# Fitting a nanobody to a bacterial response regulator

A phenylalanine stands out from one helix of the target, with acidic residues on one side and small or aliphatic ones on the other. The target is a response regulator from Actinomycetota, possibly just one domain of it, and the binder is a nanobody.

Target sequence: MNVLVADDDEDIRFVVSALLSRRGWSVTTTTSGEETIATLREASFDVLVLDQNMPPGSGLEVADDLRGRGDQTPIVLFTGFSATLDRARTESAGVVVMEKTDVTSLADEVAALGGV

Starting nanobody: QVQLVESGGGSVQPGGSLRLSCVVSGYTVNDLQMGWFRQVPGKGLEWVSGISRGGRGTYYADSVKGRFTISQDNAKNTVYLQMNSLKPEDTAMYYCAALVSPPGSRKTTAYWGKGTQVTVSS

All structures and binding outcomes here come from computation, not experiment. Numbering is sequential along each chain, with no antibody scheme. Each mutant is built on and compared with the reference, the best design so far, and its replacements carry forward only if it wins.

## 1. Q33R

The binder's Q33, in CDR1, lies against target E10 and F14 and hydrogen-bonds to E10's backbone. Does Q33R send predicted binding up, down or nowhere?

Down. Arginine forms a salt bridge with target D11, and framework Y95 reaches target R22, but the backbone hydrogen bond disappears. The added charge apparently fails to compensate.

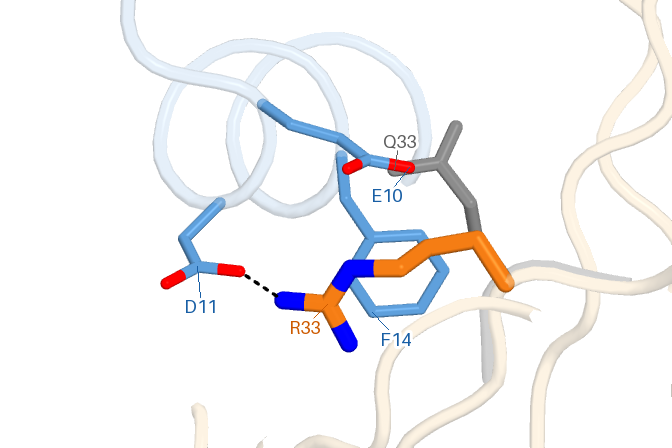
Q33R beside target E10, D11 and F14, with the old side chain gray, the new one orange and target residues blue. Each close-up shows one of several predicted models, with close polar atoms joined by dashes; the description keeps to bonds found in a majority of the models.

## 2. Q33R/T108F

Q33R now comes with a replacement of T108 in CDR3, whose backbone pairs with target strand residue V27. What is the expected outcome?

Greatly diminished binding. R33 keeps the backbone bond and makes a salt bridge with E10. F108 rests on target T29 without pairing with V27, and binder L99 loses target S17, so CDR3 may be seated less well.

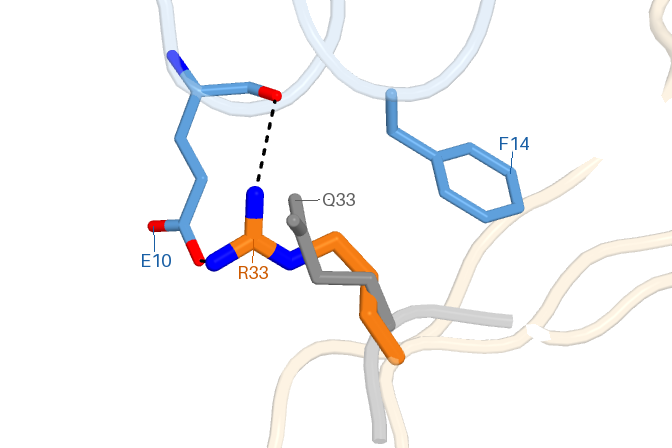
Q33R with target E10 and F14.

## 3. Q33R/K107Y

Here Q33R accompanies a change at CDR3's K107, which only grazes target S26, V27 and T28. Does the pair make the modelled binder less effective?

Yes, much less. R33 again trades its backbone bond for a salt bridge with D11, while Y107 hardly reaches the strand. The contacts do not explain the size of the drop.

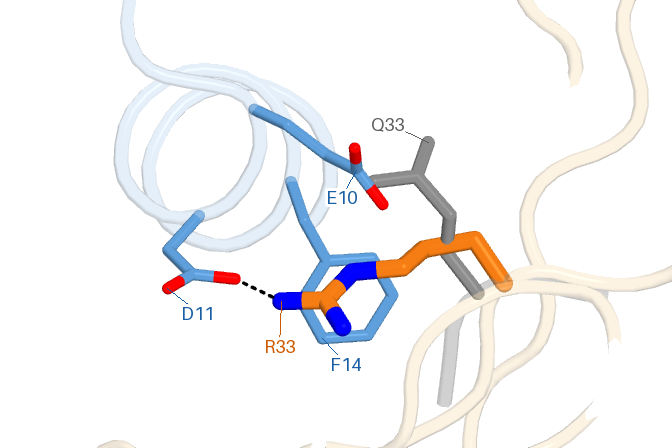
Q33R with target E10, D11 and F14.

## 4. A97K/A110T

Both alanines are in CDR3: A97 brushes target F14, and A110 brushes A18 and S21. Going by the prediction, would you regret ordering this mutant?

Probably, as it fares far worse and has no reliable docked position. Larger, more polar side chains may not fit against this helix face, though neither replacement can be singled out.

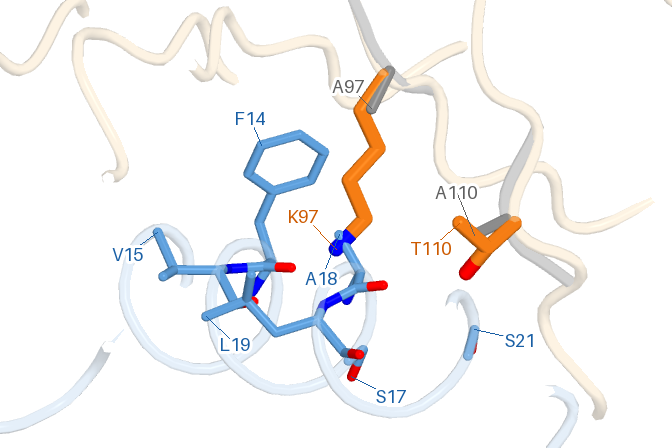
A97K/A110T laid onto the earlier design's pose, with target F14, V15, S17, A18, L19 and S21.

## 5. T108F

Binder T108, backbone partner of target V27, now changes alone. Is binding predicted to be better or worse?

Worse. The V27 pairing survives, the ring lies on T29, and binder R106 gains a hydrogen bond to target T39. These added contacts leave the decline unexplained.

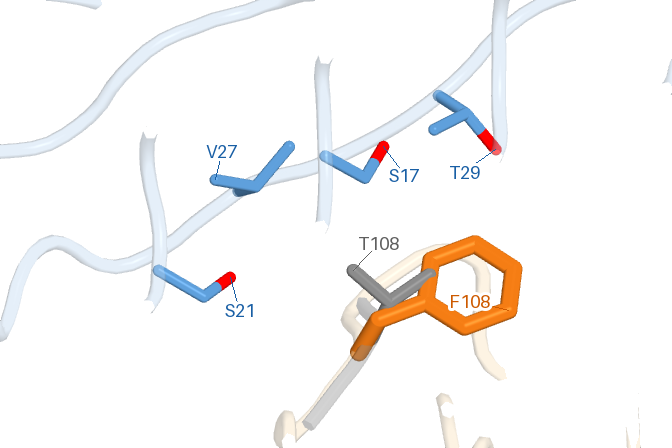
T108F with target S17, S21, V27 and T29.

## 6. G35Y/R56K

G35 in CDR1 sits at the fringe of target F14, while R56 in CDR2 has no lasting target contact. Is computed binding up, down or flat?

Far down, and the complex cannot be placed with confidence. A tyrosine could crowd the space that glycine leaves for F14, but R56K may contribute too.

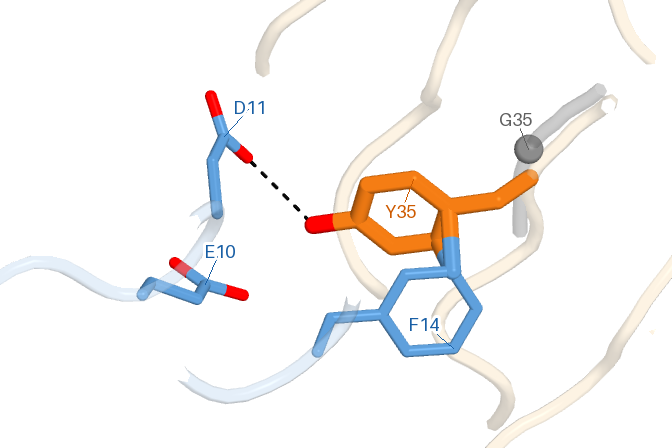
G35Y with target E10, D11 and F14.

## 7. Q33G/R106L

Binder Q33 holds target E10 and F14. R106, in CDR3, leans on target T28, pairs with T29's backbone and forms a salt bridge with E35. What should we expect from replacing both?

Probably diminished binding. L106 preserves the strand contacts but cannot make the salt bridge, and G33 gives up E10 and nearly all contact with F14. Either loss could matter.

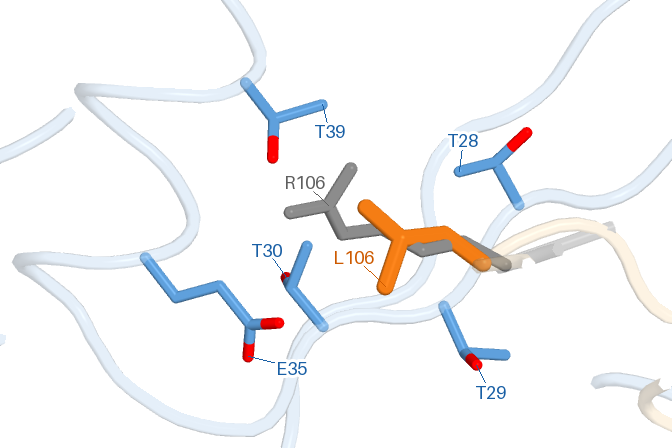
R106L with target T28, T29, T30, E35 and T39.

## 8. A97W/L99E

In CDR3, A97 just reaches target F14, and L99 covers F14, S17 and A18. Do these replacements weaken predicted binding?

Yes, severely, and no dependable binding arrangement emerges. Tryptophan may be too bulky or glutamate poorly accommodated; this mutant cannot separate the two.

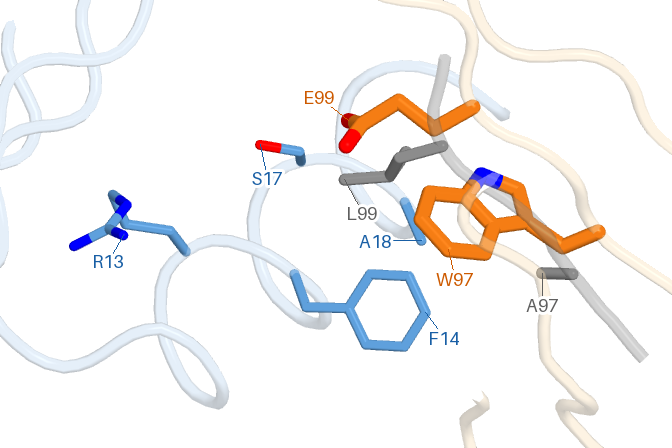
A97W/L99E with target R13, F14, S17 and A18.

## 9. M34P

M34, in CDR1, makes only glancing contact with target F14. Would M34P be an order to regret?

Probably, since predicted binding gets worse. P34 remains marginal to the interface, and framework W47 gains contact with F14. Proline may disturb the nanobody's own backbone, which the contacts would not reveal.

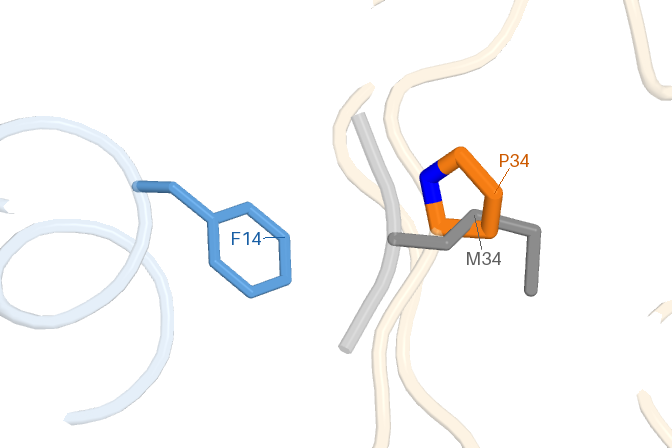
M34P near target F14.

## 10. G35V/K107R

Binder G35 borders target F14, and K107 skims the target from S26 to T28. Would the modelled nanobody bind better or worse with both replaced?

Much worse, with no trustworthy pose. Both mutants that enlarge position 35 end this way, suggesting little room there, although each carries a second replacement.

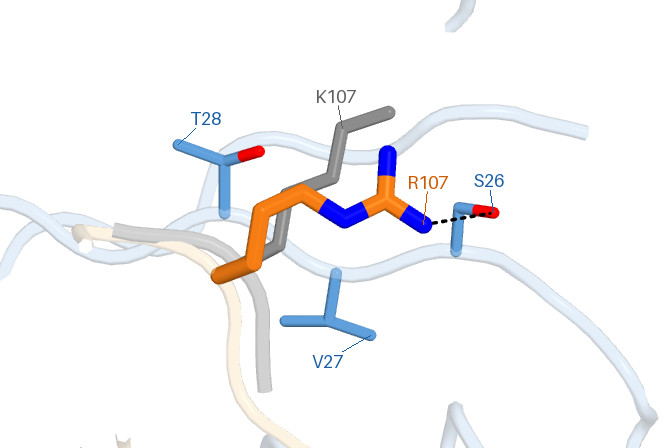
K107R with target S26, V27 and T28.

## 11. K107Y/T108F

These CDR3 neighbors follow the target strand, K107 loosely and T108 through its backbone bond to V27. Does predicted binding go up, go down or stay flat?

Up, and this mutant becomes the reference. F108 now lies against target S17 and V27, while Y107 has no persistent target contact. Binder S52 gains a hydrogen bond to D11, Y59 reaches V15 and E46 meets T104; binder F37 lets go of V15, and L99 of S17.

T108F loses alone, and K107Y does not help alongside Q33R, so the benefit seems to need both. Tyrosine may reshape the loop so that the phenylalanine settles between helix and strand.

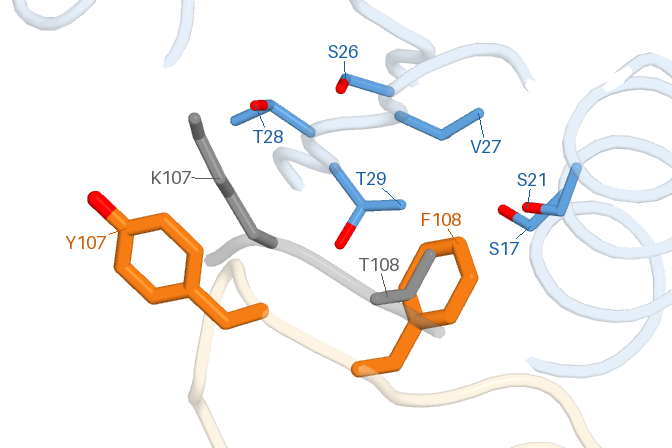
K107Y/T108F with target S17, S21, S26, V27, T28 and T29.

## 12. Y59R/R106L

Y59, in CDR2, covers target D11 and V15. Binder R106 now touches T28, with a salt bridge to E35 and a hydrogen bond to T39. What outcome is expected?

Sharply diminished binding. R59 forms a salt bridge with D11 but leaves V15. L106 keeps T28 and pairs with T29's backbone, yet loses E35 and T39. The new charge pair seemingly cannot offset these losses.

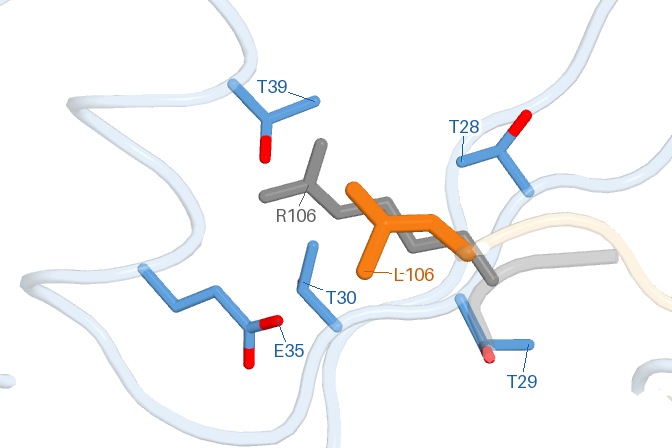
R106L with target T28, T29, T30, E35 and T39.

## 13. L99D

In the reference, CDR3's L99 rests only on target F14. Does L99D render the binder less effective?

No, it is predicted to be more effective, and becomes the reference. D99 still touches F14, binder F108 spreads onto F14 and A18, and Q33 adds a hydrogen bond to target D11. Aspartate makes no salt bridge with the target, so its shorter side chain may simply give F108 room.

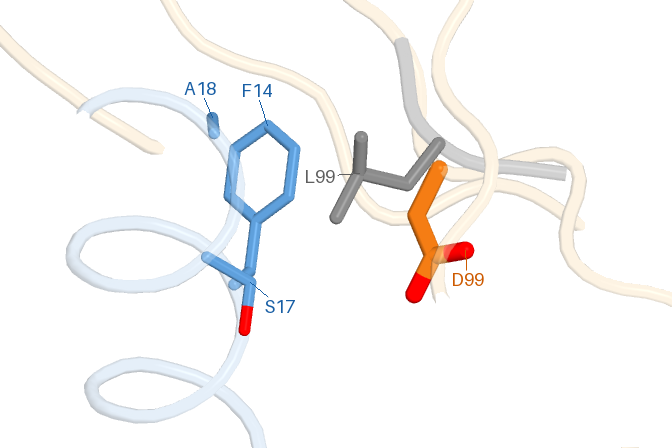
L99D with target F14, S17 and A18.

## 14. Y59R/F108S

Binder Y59 lies over target D11 and V15. F108 now spans F14, S17, A18, S21 and V27, and pairs with V27's backbone. Would you regret ordering this one?

Probably, because computed binding is far worse. S108 retains only the backbone bond, and framework F37 loses F14. R59 makes salt bridges with target D9 and D11 but leaves V15. Charge pairing appears a poor substitute for the two rings' packing.

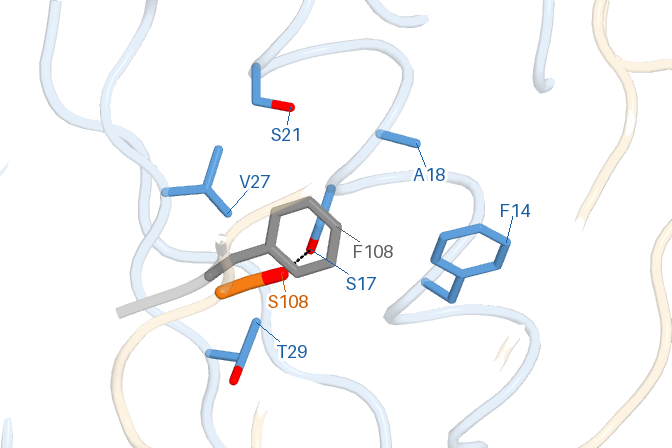
F108S with target F14, S17, A18, S21, V27 and T29.

## 15. Y59F/F108L

The same binder residues, Y59 over D11 and V15 and F108 between helix and strand, receive hydrophobic replacements. Is predicted binding better or worse?

Far worse. L108 reaches only S17 and loses the V27 pairing, F59 keeps only D11, and F37 again loses F14. Hydrophobicity alone seems insufficient: the ring at 108, the hydroxyl at 59, or both may matter.

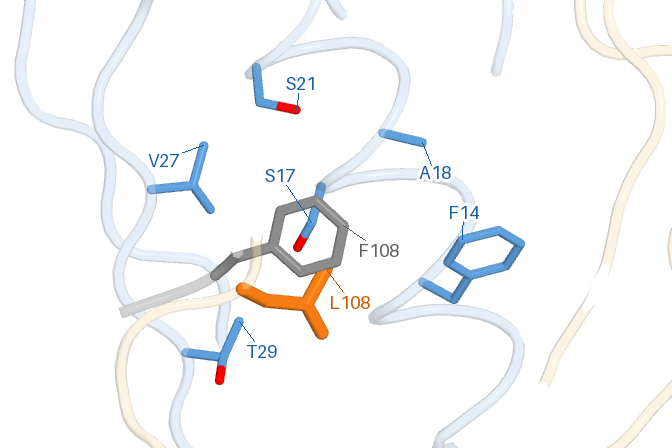
F108L with target F14, S17, A18, S21, V27 and T29.

## 16. S52W

S52, in CDR2, hydrogen-bonds to target D11. Does S52W move modelled binding up, down or not at all?

Down. Tryptophan lies against E10 and D11, but the hydrogen bonds to D11 from positions 52 and 33 both vanish, and Y59 loses V15. Bulk probably disrupts a compact polar network.

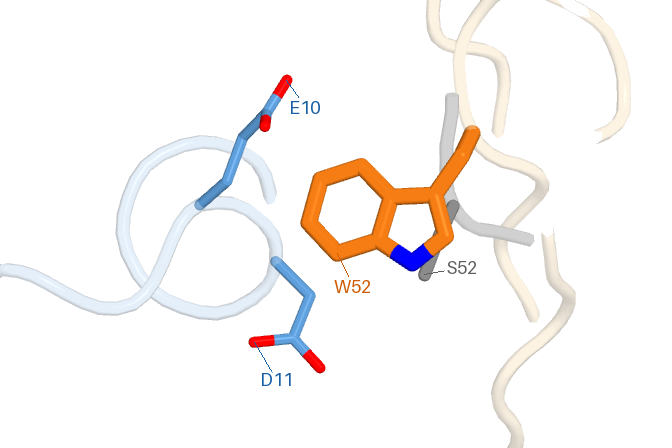
S52W with target E10 and D11.

## The best design

The best design carries L99D/K107Y/T108F. It is predicted to bind far better than the start, with a confidently modelled interface.

Final sequence: QVQLVESGGGSVQPGGSLRLSCVVSGYTVNDLQMGWFRQVPGKGLEWVSGISRGGRGTYYADSVKGRFTISQDNAKNTVYLQMNSLKPEDTAMYYCAADVSPPGSRYFTAYWGKGTQVTVSS

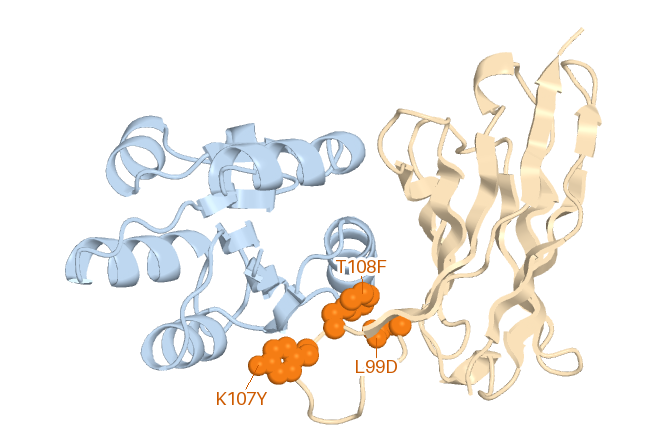
The final complex, with the target pale blue, the binder pale orange and side chains that differ from the start as orange spheres.

## What this target wants

The predictions favor broad nonpolar cover of the target's F14 helix. Framework F37, L45, W47 and W112 together cover F14, V15, A18, L19 and R22. In CDR3, phenylalanine at 108 spans helix and strand, favored when accompanied by tyrosine at 107 and helped further by the short aspartate at 99. The backbones of binder 106 and 108 pair with target T29 and V27, and both mutants with leucine instead of arginine at 106 fare worse.

At the acidic E10 and D11, the predictions favor neutral hydrogen bonding from binder Q33 and S52, with Y59 covering D11 and V15 and R53 supplying a salt bridge to E10. They disfavor arginine at 33, tryptophan at 52 and proline at 34. Arginine at 59, smaller residues in place of F108 and larger ones at 35 or 97 also look best avoided, though that evidence comes only from paired replacements.